# Reading a nanobody interface on a DUF4406 protein

Our starting design is a nanobody modelled against a DUF4406 domain-containing protein from Candidatus Thorarchaeota. Every structure and binding effect here is computed, and none is measured.

Target: MKSMKIYVAGPYSGSTLEEIQENVRRAMEAGLKIWKKGHFPYIPHLTHWPDMLARELEIEMDWEDYMNWHAPWVDHCDALFLLAESKGALLEYNRVKKDGKLVFHTLEEIPSVERALTWAQDCISDDI

Starting nanobody: EVQLVESGGGLVQAGGSLRLSCVASGIDISGDQMAWYRQPPGNERDWVATIKGSILLYADSVKGRFTVSRDNAKNTLYLQMNSLEPEDTATYYCWDNTKRIWGQGTLVTVSS

Folding the sequences together gives this model.
Amino acid sequence: MKSMKIYVAGPYSGSTLEEIQENVRRAMEAGLKIWKKGHFPYIPHLTHWPDMLARELEIEMDWEDYMNWHAPWVDHCDALFLLAESKGALLEYNRVKKDGKLVFHTLEEIPSVERALTWAQDCISDDI
Amino acid sequence: EVQLVESGGGLVQAGGSLRLSCVASGIDISGDQMAWYRQPPGNERDWVATIKGSILLYADSVKGRFTVSRDNAKNTLYLQMNSLEPEDTATYYCWDNTKRIWGQGTLVTVSS
């Protein structure tokens, strides 16, 4: 099996900053574990930091902006890992399912593979 | 009406083999992401194997011993279990991940 681009879908929003940051931490942890299994994680929760900056700069961003931001990356991924359910995560899950792509509900379901070579690795190797 | 029905469970001695079947009724499982789960006595339900198209995935604990397959013409999912160990004792469940439907389960008991 080849390395996959895997979208990490899960809750972000919370009633407190602490709750939001815990959701971000869980998504990053899942992404790191997916990386260690030889796959390429996309972690949409990393827009937490652009969102903090947007508030600082008084740039209006809302939930729909982030859903639209991530949508092309959902489509670019080969599979989706559903970390936990939320409105946004279920929309992404249903999209990936409709496209006939593989969906994972547990990290155990994700096979460990030898990581596929990338153009970046080719460039690094060619620097000799 | 809409259901997944597992069969083929039973008592088997360690080192033995069993073949589980999961027959779908009221739905067509062709092309679906299908899986087997198991629940050991007194424990949580654990993932065993997944099939989608030509992709076959296995839990480390069963890799090399279990084989998942499907027959779309019979609307049936299979689990071939070889080299059974007492730790494989569980109720085995069929799961249609695409439609989010569980089967009723079939008990497998592996005696030493």
């Amino acid at each position: 099996m080849k390395s996959m681009k895997i979208y990490v879908a899960g809750p972000y929003s919370g009633s407190t900053l602490e709750e939001i940051q815990e959701n971000v931490r869980r998504a990053m942890e899942a992404g790191l574990k997916i990386w260690k299994k030889g796959h390429f994680p996309y972690i949409p929760h990393l827009t937490h930091w652009p969102d903090m900056l947007a508030r600082e700069l008084e740039i209006e961003m809302d939930w729909e902006d982030y859903m639209n931001w991530h949508a092309p990356w959902v489509d670019h991924c080969d599979a989706l890992f559903l970390l936990a359910e939320s409105k946004g995560a279920l929309l992404e899950y249903n999209r990936v399912k409709k496209d006939g792509k593989l969906v994972f509900h547990t990290l155990e379901e994700i096979p460990s593979v030898e990581r596929a070579l990338t153009w970046a690795q080719d460039c690094i190797s060619d620097d000799i | 009406e809409v259901q997944l029905v597992e069969s083929g469970g039973g008592l088997v001695q360690a080192g033995g083999s069993l073949r589980l079947s999961c027959v779908a009724s009221g739905i067509d499982i062709s092309g679906d992401q299908m899986a087997w789960y198991r629940q050991p006595p007194g424990n949580e339900r654990d993932w065993v194997a997944t099939i989608k198209g030509s992709i076959l995935l296995y839990a480390d604990s069963v890799k090399g011993r279990f084989t998942v397959s499907r027959d779309n013409a019979k609307n049936t999912l299979y689990l071939q279990m070889n080299s059974l160990e007492p730790e494989d004792t569980a109720t085995y469940y069929c799961w249609d991940n695409t439609k989010r439907i569980w089967g009723q389960g079939t008990l497998v008991t592996v005696s030493s």

Numbering runs sequentially along each chain, without an antibody scheme.

The binder sits on a target loop and its neighbouring helices. In CDR1, Q33 hydrogen-bonds to the backbone of target V103. In CDR2, K52, I55 and L57 cover target M1, G100 to L102, F104 and P111. Framework W47 rests against target E108 and E109. In CDR3, N97, T98 and R100 make polar contacts with target E85, K97 and H105.

Each round alters the parent, meaning the best design so far.

## Round 1

Would L to Y at position 57, in CDR2, hurt the binder's grip?

Result: Yes, it is predicted to weaken binding. Leucine nestles against target M1, F104 and P111, while the tyrosine variant cannot be placed reliably. The ring may be too bulky for this nonpolar patch. The parent stays.

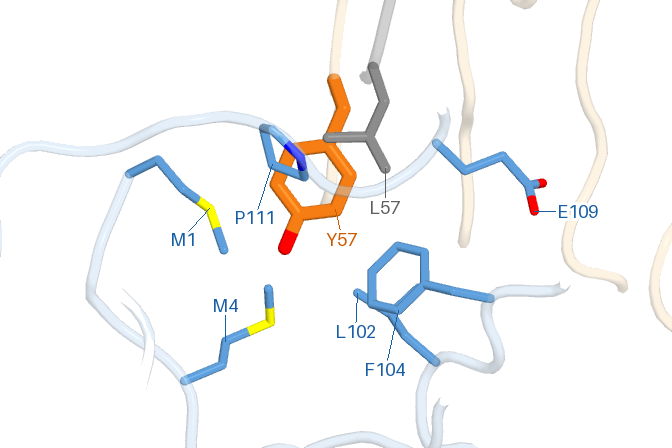
L to Y at 57 near target M1, F104 and P111, with the old side chain gray, the new one orange and target residues blue. Here and below, any dashes link polar atoms that lie close in one sampled model; a bond that most other predictions lack is treated as absent in the text.

## Round 2

Would T to D at position 98, in CDR3, likely compromise the hold?

Result: Unlikely; the predicted hold tightens. Threonine's backbone hydrogen-bonds to target K97, whereas aspartate only grazes target Y93 and K97. These contacts do not explain the gain, though a negative charge near lysine may help. This design becomes the parent.

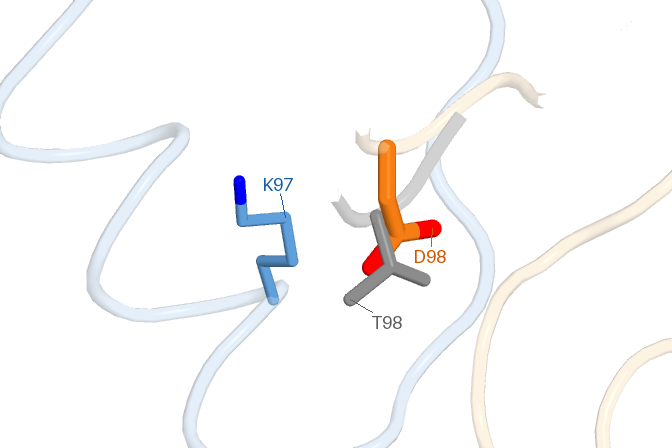
T to D at 98 beside target K97.

## Round 3

How does binding shift, if at all, with K to R at position 52, in CDR2?

Result: Predicted binding hardly shifts. Both side chains lie against target G100 and L102. Arginine adds hydrogen bonds to the backbone of target K97, G100 and K101, yet these bring no clear benefit. We keep lysine.

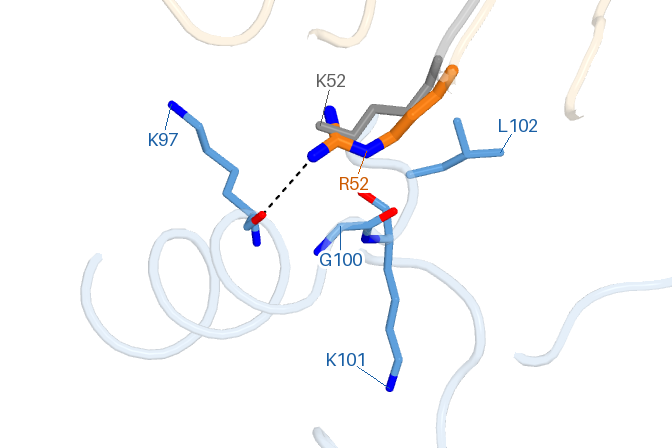
K to R at 52 beside target K97, G100, K101 and L102.

## Round 4

True or false: N to R at position 97, in CDR3, costs some binding.

Result: True, a loss is predicted. Asparagine hydrogen-bonds to target H105 and the backbone of V103. With arginine, no dependable pose emerges, perhaps because a long, positive side chain suits this spot poorly. The swap is dropped.

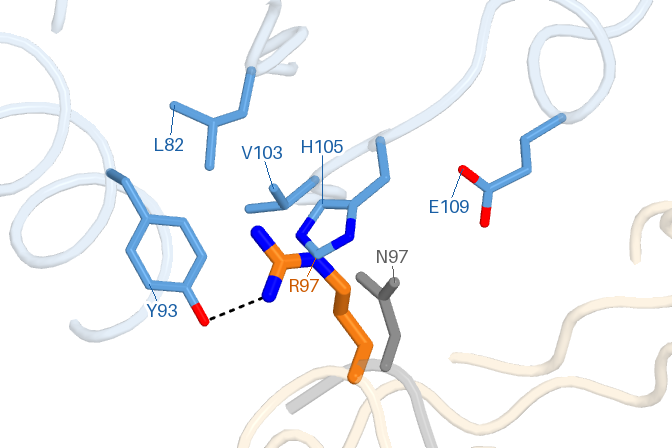
N to R at 97 near target Y93, V103 and H105.

## Round 5

Is Y to A at position 58, in CDR2, expected to increase affinity?

Result: No; little change is expected. Neither residue keeps contact with the target, which probably makes the ring dispensable for binding. The parent stays.

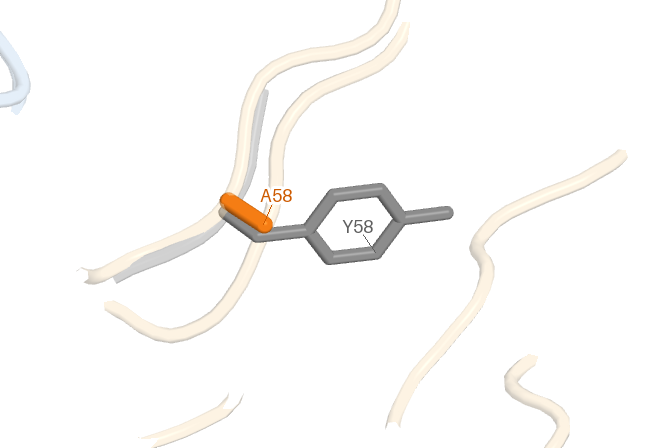
Y to A at 58, with no target residue close enough to draw.

## Round 6

What does Q to Y at position 33, in CDR1, do to recognition?

Result: Predicted recognition suffers badly. Glutamine leans on target L102 and hydrogen-bonds to the backbone of V103. The tyrosine variant's placement is uncertain; a rigid ring probably cannot reproduce that close polar fit. We keep glutamine.

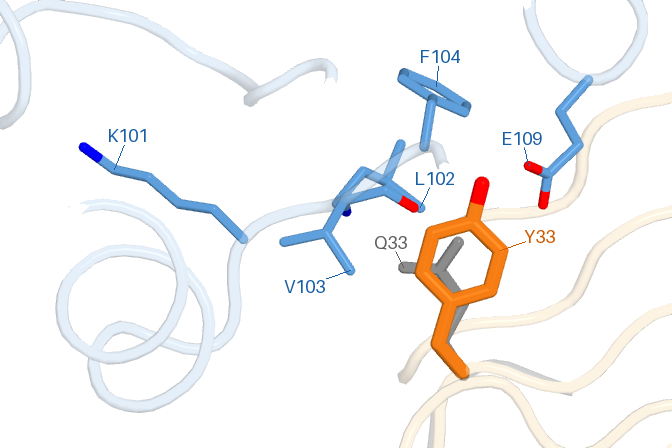
Q to Y at 33, laid onto the parent's pose, near target L102, V103 and F104.

## Round 7

Would T to S at position 50, in CDR2, hurt the grip?

Result: No, predicted binding holds about steady. Threonine just brushes target L102, and serine, a methyl group smaller, loses that touch. It apparently matters little. The parent stays.

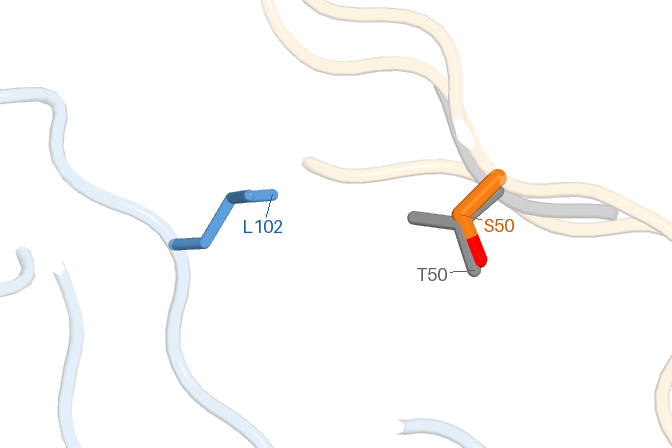
T to S at 50 near target L102.

## Round 8

Would L to N at position 57 likely compromise the hold?

Result: Yes, and severely, by prediction. The parent's leucine fits among target M1, L102, F104 and P111, while asparagine leaves the pose in doubt. A polar amide of similar size seems a poor substitute on this greasy surface. We keep leucine.

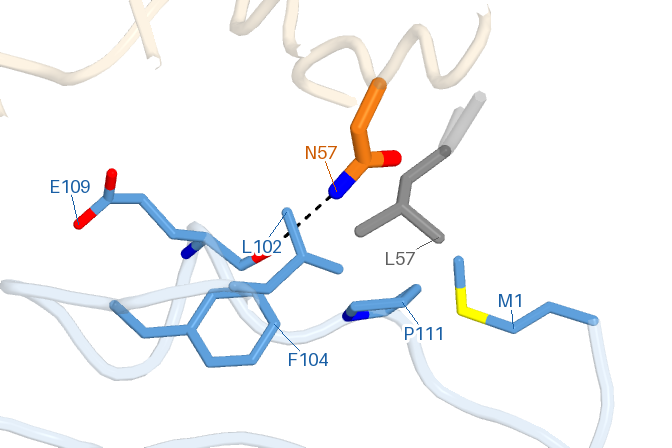
L to N at 57 near target M1, L102, F104 and P111.

## Round 9

How does binding shift with K to N at position 99, in CDR3?

Result: It barely shifts in the model. Neither side chain engages the target consistently, so removing the charge seems harmless. The parent stays.

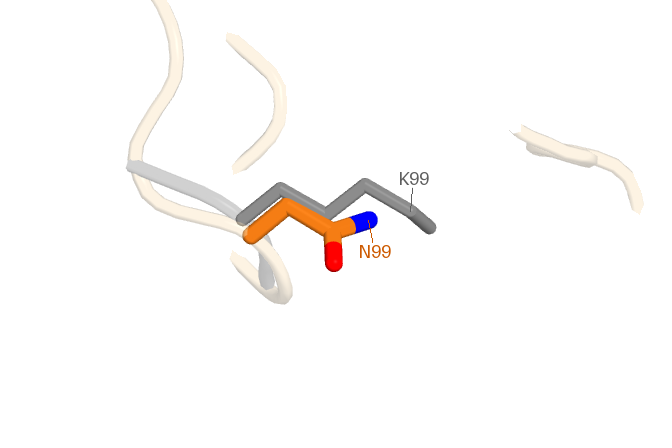
K to N at 99, with no target residue within drawing range.

## Round 10

True or false: L to E at position 57 costs some binding.

Result: False; predicted binding is roughly retained, but the binder moves. Of leucine's partners, glutamate keeps only target M1. Binder W47 leaves target E108 and E109 for M1, and binder Y37 loses its hydrogen bond to E109. Binder K52 and Y58 gain hydrogen bonds to the backbone of target K101 and M1, respectively.

The new arrangement may compensate for the lost packing, so this does not show that the original patch welcomes charge. The parent stays.

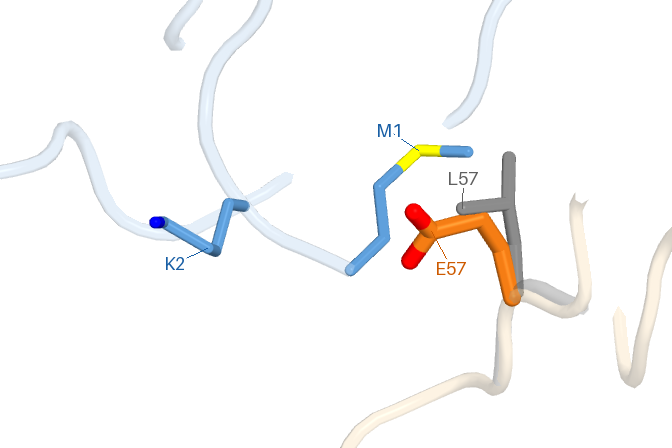
L to E at 57 near target M1 and K2, with the old binder laid onto the new pose.

## Round 11

Is L to I at position 57, together with R to K at position 100 in CDR3, expected to increase affinity?

Result: No; a large decrease is expected. In the parent, leucine covers the nonpolar patch and arginine hydrogen-bonds to target H105. The variant has no trustworthy pose. Both swaps preserve chemical character while changing shape, and we cannot separate their effects. Both are dropped.

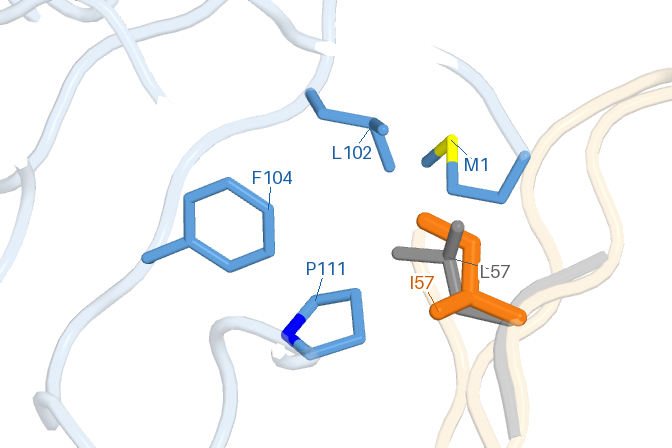
L to I at 57, laid onto the parent's pose, near target M1, L102, F104 and P111.

## Round 12

How does K to Y at position 52 affect recognition?

Result: Predicted recognition falls sharply. Lysine lies along target G100 and L102, whereas the tyrosine variant finds no convincing placement. Since arginine is tolerated, this loop may prefer a flexible, positive side chain. We keep lysine.

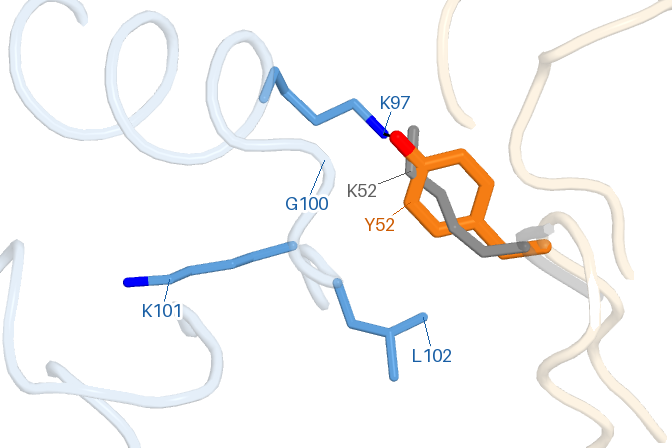
K to Y at 52 near target K97, G100, K101 and L102.

## Round 13

Would K to E at position 52, with L to N at position 57, hurt the grip?

Result: Yes, predicted binding weakens greatly. The swaps replace the lysine on the target loop and the leucine on the nonpolar patch, and the pose becomes unreliable. Asparagine at 57 is already very damaging alone, so we cannot judge the charge reversal. Neither is kept.

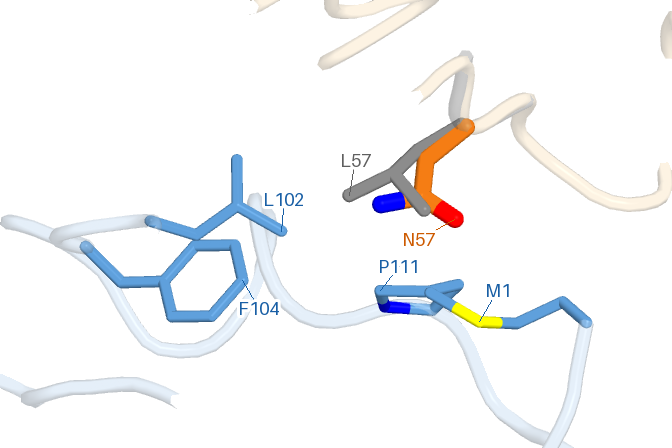
L to N at 57, laid onto the parent's pose, near target M1, L102, F104 and P111.

## Round 14

Would R to G at position 100 likely compromise the hold?

Result: Unlikely; the predicted hold stays about the same. Arginine's hydrogen bond to target H105 disappears, and glycine makes no lasting contact. That bond appears expendable. The parent stays.

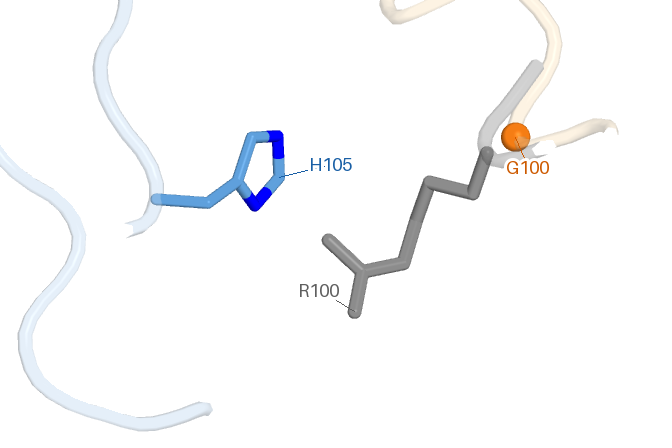
R to G at 100 near target H105.

## Round 15

How does binding shift with N to E at position 97?

Result: Predicted binding shifts strongly upward. Glutamate gives up asparagine's hydrogen bond to the target V103 backbone but keeps one to H105 and reaches target Y93 with another. It also presses against Y93, V103 and H105, while its backbone bonds to target K97. A longer hydrogen-bond acceptor seems well suited to this site, unlike arginine, a donor.

Elsewhere, binder K52 gains a hydrogen bond to the target G100 backbone, binder I55 trades target L102 for M1, and binder R100 releases target H105. This design becomes the parent.

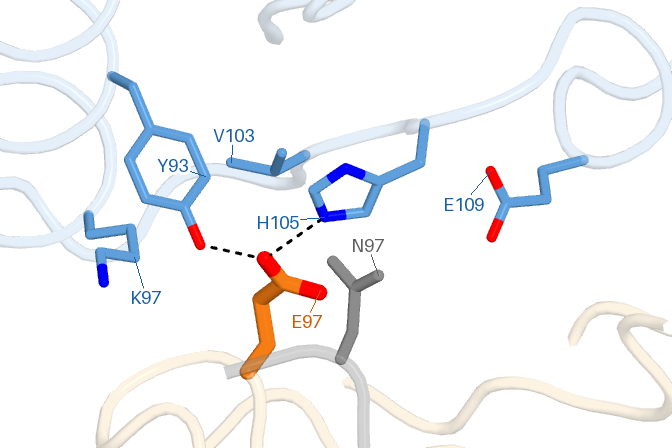
N to E at 97 among target Y93, K97, V103 and H105.

## Round 16

True or false: A to I at position 59, in CDR2, with R to S at position 100, costs some binding.

Result: False; a gain is predicted. Isoleucine, like alanine, only skims target E108. Serine gives up arginine's salt bridge to target E85 and lightly touches target Y93 and K97, while binder K52 gains contact with target K101. These contacts do not clearly explain the gain, and neither swap can take sole credit. Both are kept.

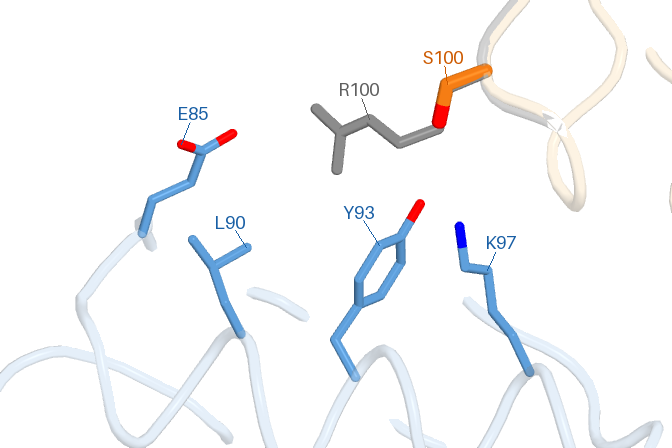
R to S at 100 near target E85, L90, Y93 and K97.

## What this target wants

The best design is the one from round 16, carrying I59, E97, D98 and S100. It is predicted to bind far better than the start, with a confidently modelled interface.

Final nanobody: EVQLVESGGGLVQAGGSLRLSCVASGIDISGDQMAWYRQPPGNERDWVATIKGSILLYIDSVKGRFTVSRDNAKNTLYLQMNSLEPEDTATYYCWDEDKSIWGQGTLVTVSS

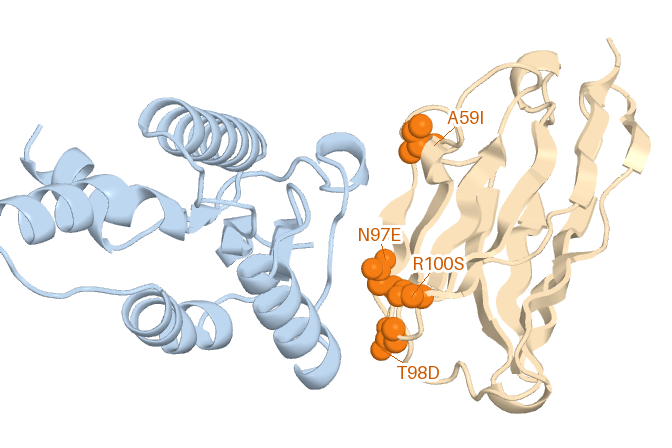
The final complex, with the target pale blue, the binder pale orange and side chains that differ from the start as orange spheres.

The predictions favor glutamate at binder position 97, bridging target Y93 and H105, and aspartate at 98, beside target K97. They favor glutamine at 33 against the target V103 backbone, a flexible positive residue at 52 along target G100 to L102, and leucine at 57 on target M1, F104 and P111. Binder W47 and I55 add packing, though neither is varied here.

Binder positions 50, 58 and 99 tolerate the smaller residues tried, and 100 does not need arginine. The predictions argue against tyrosine at 33, 52 or 57, asparagine at 57, and arginine at 97.